User: How does this 81-residue minibinder sit on its target, human putative ankyrin repeat domain-containing protein 20A5?

Target: MKLFGFRSRRGQTVLGSIDHLYTGSGYRIRYSELQKIHKAAVKGDAAEMERCLARRSGDLDALDKQHRTALHLACASGHVKVVTLLVNRKCQIDIYDKENRTPLIQAVHCQEEACAVILLEHGANPNLKDIYGNTALHYAVYSESTSLAEKLLFHGENIEALDKV

Starting design: MSRAERRARRDAEREARRLRGELERRLRRGRFRSREGRRRAAAIRRFLSSVNINNFSPEAIRAFIALANSFSAILRLFASI

Co-folded model of the target and the binder:
Amino acid sequence: MKLFGFRSRRGQTVLGSIDHLYTGSGYRIRYSELQKIHKAAVKGDAAEMERCLARRSGDLDALDKQHRTALHLACASGHVKVVTLLVNRKCQIDIYDKENRTPLIQAVHCQEEACAVILLEHGANPNLKDIYGNTALHYAVYSESTSLAEKLLFHGENIEALDKV
Amino acid sequence: MSRAERRARRDAEREARRLRGELERRLRRGRFRSREGRRRAAAIRRFLSSVNINNFSPEAIRAFIALANSFSAILRLFASI
């Protein structure tokens, strides 16, 4: 075990009360803010997610202390299988967290393109604004994610028509 | 589509091109002394170089207009030296 207590790769340490995780994009998640279903979303554990929903189907849209749903957290973490499971269960797509971020804003802010595409295909509203007045498109531009910016500009368009060569 | 819809599309395209030109002028003339101002200006500049308004759907034109108005306000703020 490392002596520094600063690296559990999951933000946990055997030496202290550090209870946070950083996603691949650097998004910070505190375990003390999470219920079971949220932890499954953060881990990308689709089997545990299904078990949680089998026990309490009402947890589908349950909020953690930051008003995040499992969908927010799966999108922030890039867990496509969990996102797909949740949207197929008809979770609410556009719920705001405490910063007025929707799951779509969160996916784009974390540069999780596959999650963003799934949300758009299931009717996510790309025009909703967070507390900074930013839409998902603002974050795609600021991160210089040309592919995401294009997908947000052209959401709902016939991709086949655009692909003709 | 109706005559009114074709006119609305042409008007939206004209507005989008006008706003793009305004953004390009702000980016060229602005002095962005803060690190954040320079970062945002560079990101907006790259975005503008990657898009072609001629290929936009009506929905993309509306999204671009809203975005361009927001970016103009942001660039004006960061360009005030």
């Amino acid at each position: 075990m490392k002596l520094f207590g600063f690296r559990s790769r999951r933000g946990q340490t055997v030496l202290g009360s550090i209870d946070h995780l950083y996603t691949g994009s650097g998004y910070r998640i505190r375990y003390s803010e999470l219920q079971k279903i949220h932890k499954a979303a953060v881990k990308g554990d689709a089997a545990e997610m299904e078990r949680c929903l089998a026990r309490r189907s009402g947890d589908l849209d349950a909020l953690d202390k930051q008003h995040r749903t499992a969908l927010h957290l799966a999108c922030a973490s890039g867990h496509v299988k969990v996102v797909t499971l949740l949207v197929n269960r008809k979770c609410q797509i556009d719920i705001y967290d405490k910063e007025n971020r929707t799951p779509l804003i969160q996916a784009v802010h974390c540069q999780e393109e596959a999650c963003a595409v799934i949300l758009l295909e299931h009717g996510a509203n790309p025009n909703l604004k967070d507390i900074y007045g930013n839409t998902a498109l603002h974050y795609a531009v600021y991160s210089e994610s040309t592919s995401l910016a294009e997908k947000l500009l052209f959401h709902g368009e016939n991709i086949e028509a655009l692909d003709k060569v | 589509m109706s005559r009114a819809e074709r006119r609305a599309r042409r008007d939206a395209e004209r507005e989008a091109r006008r706003l793009r030109g305004e953004l390009e002028r702000r980016l060229r003339r602005g002095r962005f002394r803060s690190r954040e101002g320079r970062r945002r200006a560079a990101a907006i500049r790259r975005f503008l170089s990657s898009v072609n308004i001629n290929n936009f759907s009506p929905e993309a034109i509306r999204a671009f207009i809203a975005l361009a108005n927001s970016f103009s306000a942001i660039l004006r703020l960061f360009a005030s030296i």

Expert: It has no reliable placement on the target. All structures and effects here are computed, and none is confirmed by experiment. Each step makes several swaps in the template, the best binder so far, and is compared with it.

User: What do I74M and F78A do?

Expert: The predicted effect is neutral. Both swaps lie in the binder's helix 3, and the binder remains unplaced, so the starting design stays the template.

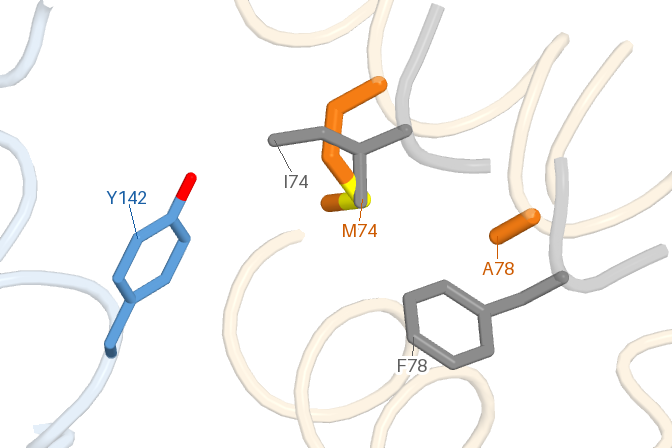
Binder swaps I74M and F78A with target Y142, showing old side chains in gray, new ones in orange and target residues in blue. In every panel, a dashed line is a polar contact in that particular model; only those that persist from model to model count as bonds in the text.

User: And I74M with G37A?

Expert: Predicted stability is about the same. Alanine generally suits a helix better than glycine, but adding it to helix 2 alongside M74 yields no defined interface. Neither swap is kept.

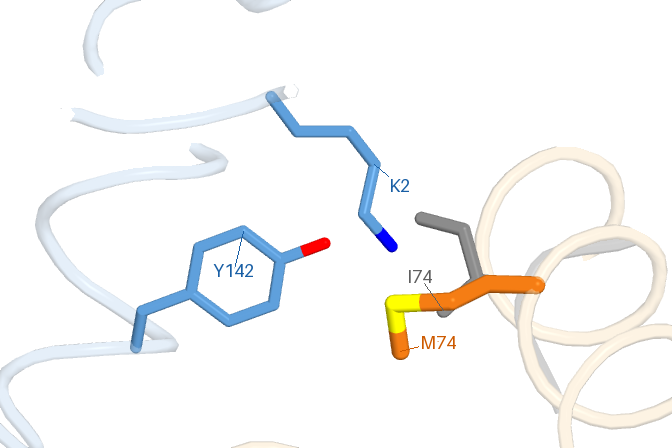
Binder swap I74M with target K2 and Y142.

User: What about E36D, R40A, A63N and I74M?

Expert: This step is predicted to stabilize the complex and becomes the template. The binder now has a definite position. In helix 2, D36 rests on target I18, though near the like charge of target D19, and A40 makes a backbone hydrogen bond to target Y22. In helix 3, N63 hydrogen-bonds to the backbone of target L153, and M74 lies against target Y142. Removing the long arginine may let helix 2 approach while the new amide anchors helix 3, but no swap can be credited alone.

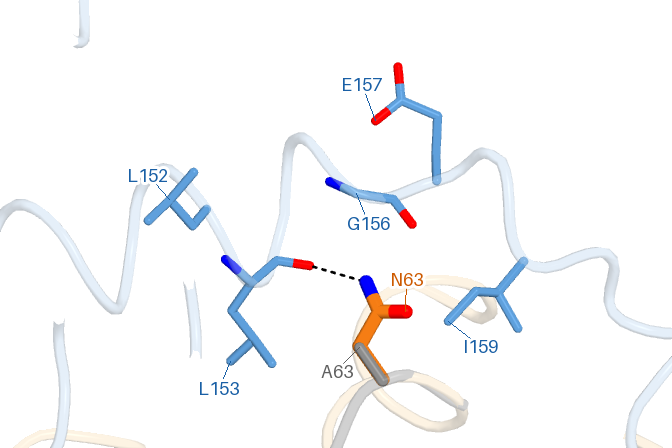
Binder swap A63N with target L152, L153 and G156.

User: How do S50K, R62I, F64E and I81N fare?

Expert: The predicted effect is strongly negative, and the template stands. Binder S50 grazes target T146 and E150, binder F64 grazes target L153, and the other two have no consistent partner. After the swaps, the placement is unreliable. A charge beside the nonpolar L153 is one possible cause.

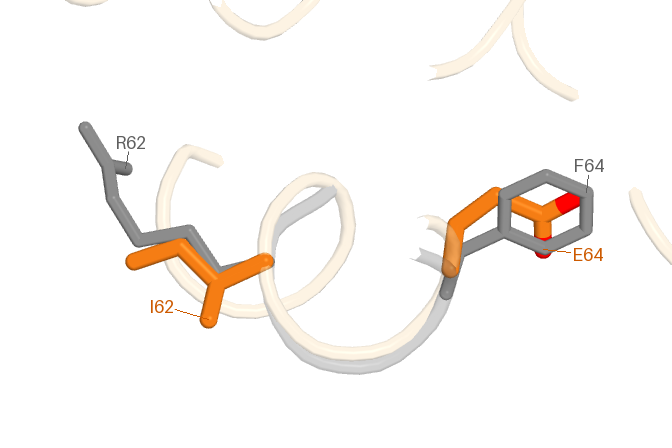
Binder swaps R62I and F64E, with no target residue near enough to draw.

User: What happens with A43Y and N63S?

Expert: They are predicted to destabilize the complex greatly and are dropped. Binder A43 fits against target Y142 and E144, where tyrosine may be too bulky, while serine may be too short to keep N63's bond to the target backbone. No clear interface remains.

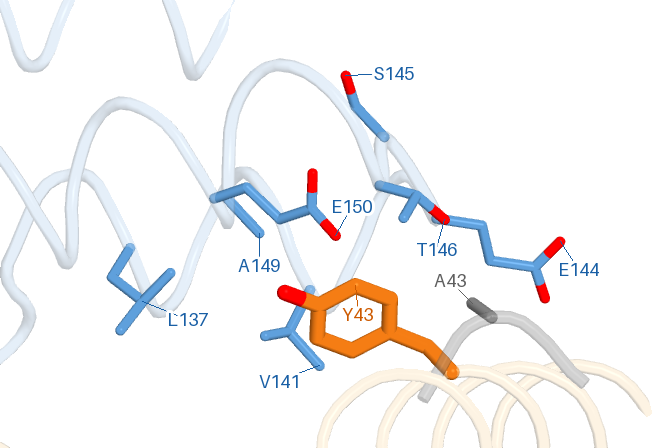
Binder swap A43Y with target V141, E144 and T146.

User: And A43I with S70L?

Expert: The predicted effect is sharply negative, so the template is unchanged. Isoleucine, like tyrosine, may crowd the space by target Y142 and E144. Leucine also removes a hydroxyl from helix 3, where S70 brushes target H138. The variant's position is too uncertain to tell which matters.

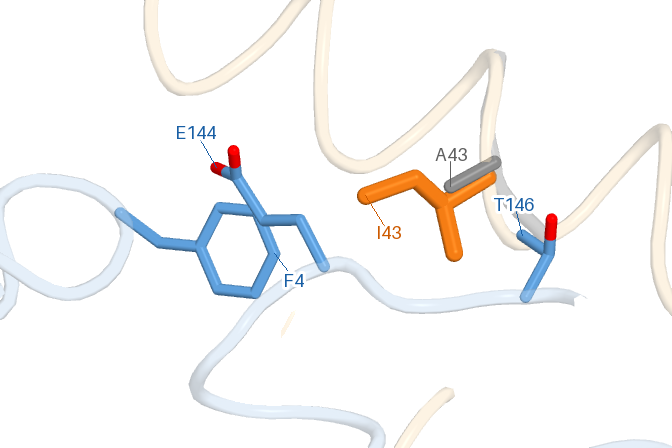
Binder swap A43I with target F4, E144 and T146.

User: What do D36G, A42R and F71I do?

Expert: Together they are predicted to destabilize the complex severely, and none is kept. In the template, D36 meets target I18, A42 has no regular partner, and F71 lies on target V141 and Y142. The variant has no settled position, perhaps because glycine loosens helix 2 or isoleucine cannot replace the broad aromatic face.

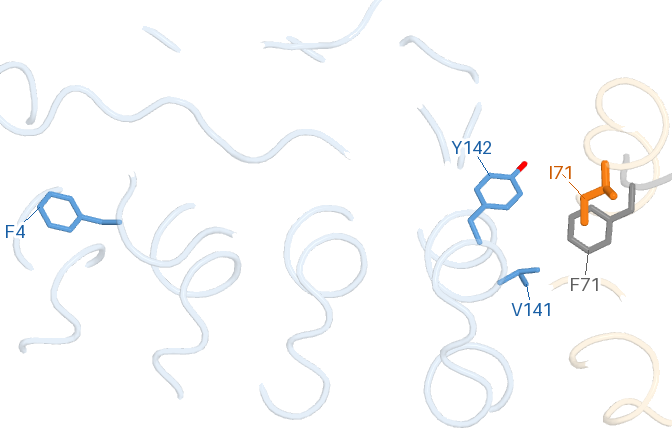
Binder swap F71I with target F4, V141 and Y142.

User: How about G37A, S57P and A66R?

Expert: The predicted effect is strongly positive, making this the template. In a binder loop, S57 only skims target F154, whereas P57 sits against both F154 and E157. Binder A37 and R66 gain light contact with target I18 and N127, respectively. The binder also shifts, bringing its A40 and F78 onto target Y142 and its I81 onto target I18. Proline plausibly stiffens the loop and offers F154 a nonpolar ring, though its contribution is not isolated.

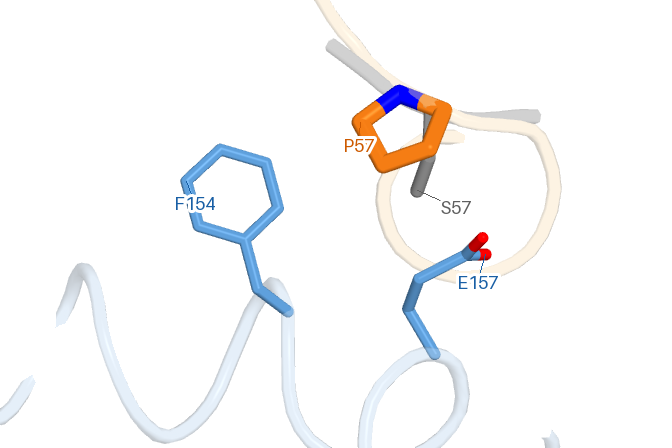
Binder swap S57P with target F154 and E157.

User: What comes of G30S, F64R, L67K and S70P?

Expert: A large destabilization is predicted, so the template stays. Its L67 nestles against target L137 and H138, its S70 hydrogen-bonds to H138, and its F64 grazes target L153; G30, in a loop, has no lasting contact. The swaps put charges on a largely nonpolar face and proline inside helix 3, and either could explain why no dependable interface remains.

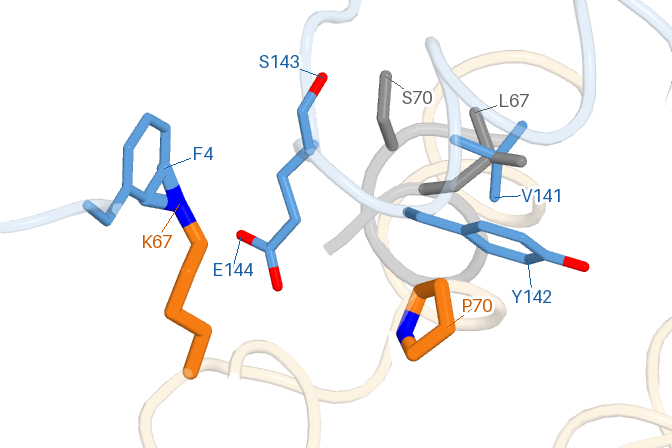
Binder swaps L67K and S70P with target V141, Y142 and E144.

User: And E59I, A60W, L67W and F71V?

Expert: The predicted effect is very negative, and they are discarded. Along helix 3, E59 skims target L153 and E157, A60 meets target F154, and L67 and F71 cover the target helix from L137 to Y142. Bulky tryptophans and a smaller valine leave the placement uncertain, suggesting that this surface needs matching shape as well as hydrophobicity.

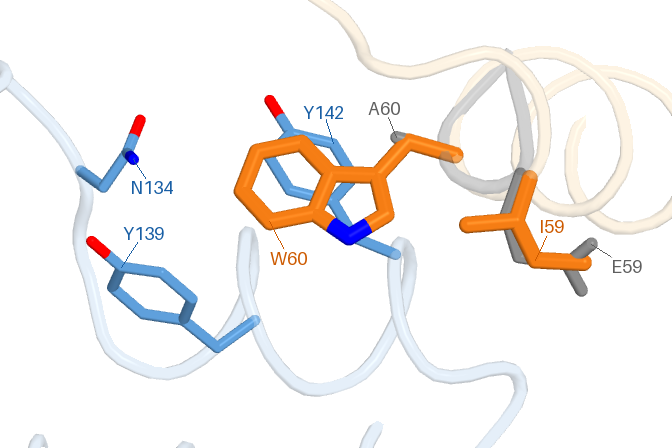
Binder swaps A60W and E59I with target N134, Y139 and Y142.

User: What about P57S and F78L?

Expert: This pair is predicted to destabilize the complex greatly and is not kept. Serine only brushes target F154, losing proline's fit against F154 and E157. Binder F78 contacts target I18, L21 and Y142, while L78 meets V14 instead. Elsewhere, binder F47 leaves target L153, and binder D36 and I81 leave target I18. New contacts, including binder R33 on target F4, apparently do not compensate.

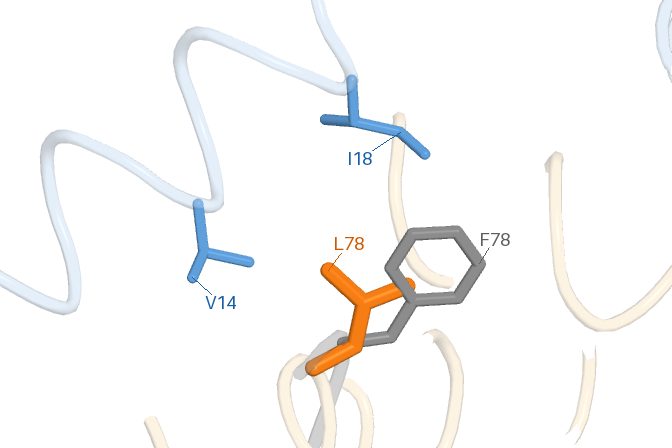
Binder swap F78L with target V14 and I18.

User: How do F78A and A79L fare?

Expert: They are predicted to stabilize the complex, and both enter the template. Binder A78 gives up the ring's contacts and just grazes target F4, while position 79 has no regular partner before or after. The binder shifts, setting its L77 on target V14 and taking its D36 and I81 off target I18. These contacts do not readily explain the gain.

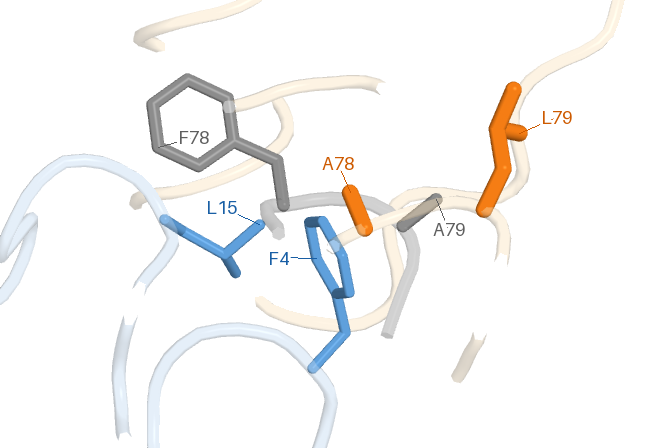
Binder swaps F78A and A79L with target F4 and L15.

User: What do R39M and L67H do?

Expert: Their predicted effect is strongly negative, leaving the template as it is. Binder R39 leans on target Y22, and binder L67 on target L137 and H138; the variant has no trustworthy placement. Histidine, like lysine and tryptophan, may match this patch less well than leucine, although R39M could also be responsible.

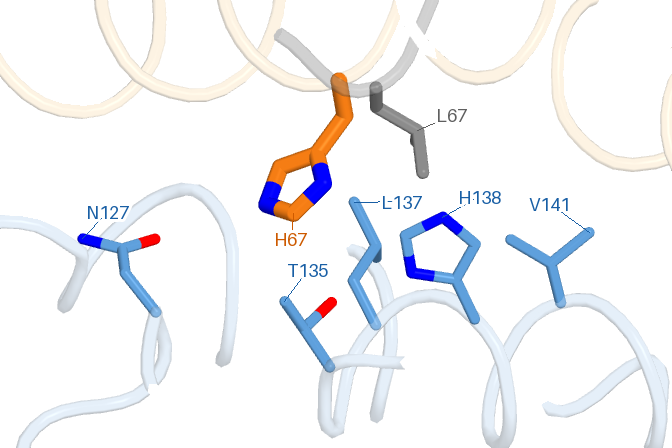
Binder swap L67H with target L137, H138 and V141.

User: And R31L, A37Y, A40Y and P57N?

Expert: They are predicted to destabilize the complex severely and are dropped. Binder R31 has no consistent partner, but A37 and A40 sit against target F4 and Y142, respectively, where tyrosines may not fit. Asparagine also removes the proline ring from target F154 and E157. The interface becomes undefined.

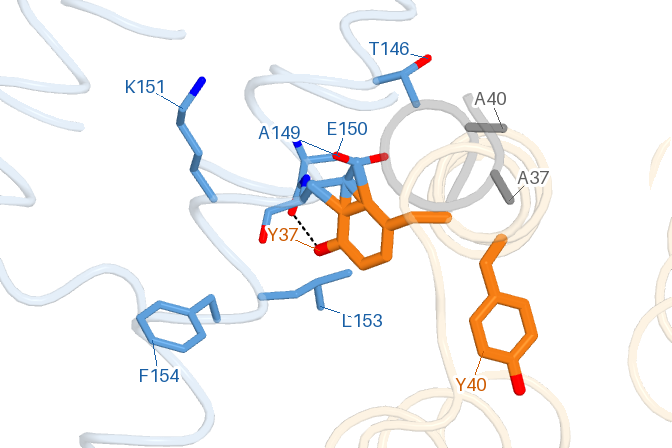
Binder swaps A37Y and A40Y with target E150, L153 and F154.

User: What happens with S34E, R39I, E59N and M74V?

Expert: The predicted effect is large and negative, so the template holds. Its R39 contacts target Y22, and its E59 contacts target G156 and E157. Its S34 skims target F4 and G5, and its M74 brushes target residues including I18 and Y142. The variant has no clear position. Beta-branched isoleucine and valine may lack reach or weaken the helices.

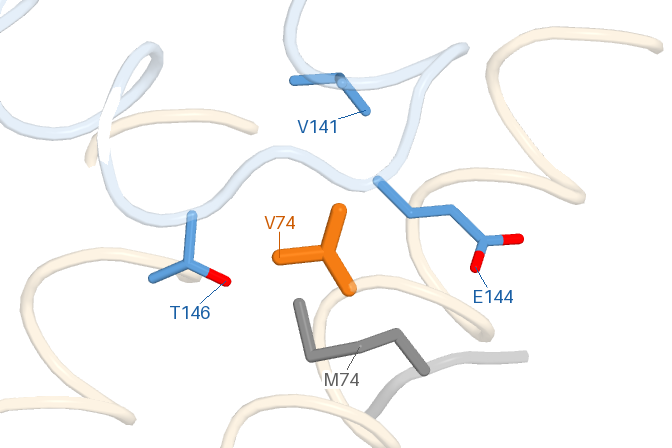
Binder swap M74V with target V141, E144 and T146.

User: How about P57I, R66G and F71E?

Expert: A major destabilization is predicted, and none carries forward. Glutamate puts a charge where binder F71 covers target H138, V141 and Y142, which is probably costly. The step also removes the proline beside target F154 and the arginine grazing target N127, and no reliable placement survives.

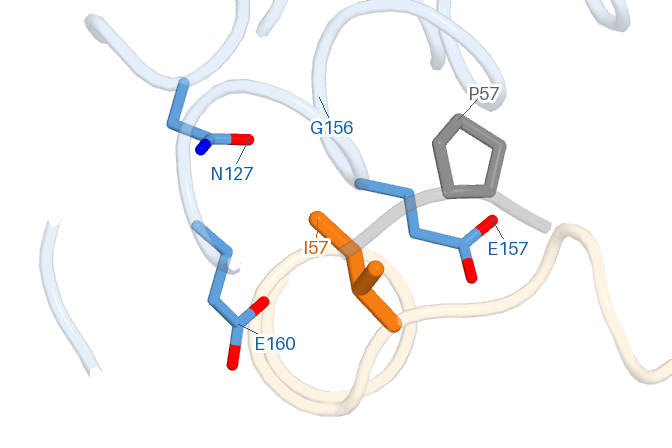
Binder swap P57I with target N127, G156 and E157.

User: What do E59S and I81Q do?

Expert: The predicted effect is negative, and the template is retained. Binder S59 meets target I159 in place of G156 and E157, and Q81 loses isoleucine's light touch on target R7. The binder shifts: its F32 reaches target L15, and its D36 meets target G11 and hydrogen-bonds to the backbone of target Q12. However, binder D36 and R39 leave target Y22, and binder F47 leaves target A149, losses that may outweigh the gains.

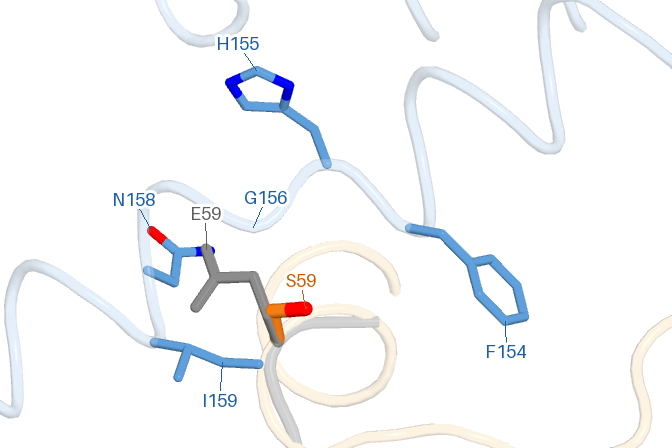
Binder swap E59S with target F154, G156 and I159.

User: Which design is best overall?

Expert: The template carrying E36D, G37A, R40A, S57P, A63N, A66R, I74M, F78A and A79L. Its modelled interface is well defined, and the complex is predicted to be far more stable than at the start.

Final design: MSRAERRARRDAEREARRLRGELERRLRRGRFRSRDARRAAAAIRRFLSSVNINNFPPEAIRNFIRLANSFSAMLRLALSI

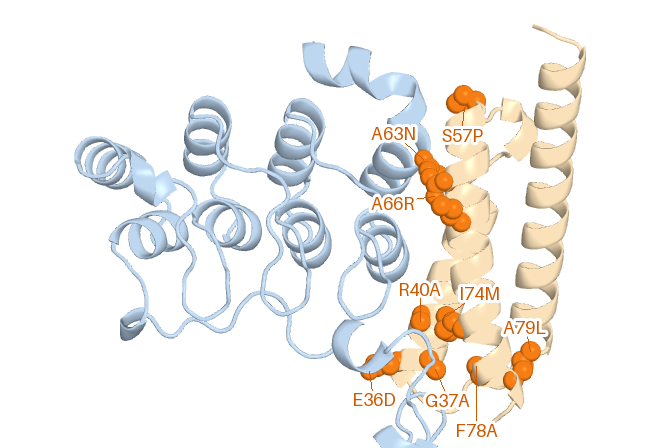
The whole final complex, with the target pale blue, the binder pale orange and side chains that differ from the start as orange spheres.

User: What does this target want from a binder?

Expert: The predictions favor closely fitted nonpolar cover for its helices. That means binder L67 on target L137 and H138, aromatic F71 on target H138, V141 and Y142, I44 on target Y142, and F47 on target V141, A149 and L153. Around target F154, they favor binder F56, a rigid P57 and a small A60. Alanines at binder positions 37, 40 and 43 appear to let helix 2 lie close to target F4 and Y142.

Polar side chains suit specific partners: binder N63 bonds to the backbone of target L153, S70 bonds to target H138, and R46 forms a salt bridge with target E144. Binder D36 and R39 rest on target Y22, and binder E59 on target G156 and E157.

The predictions disfavor bulk at binder positions 37, 40, 43 and 60, charge at 64, 67 and 71, proline within helix 3, and replacing P57, L67 or F71. Because the swaps come in groups, each of these preferences is an inference.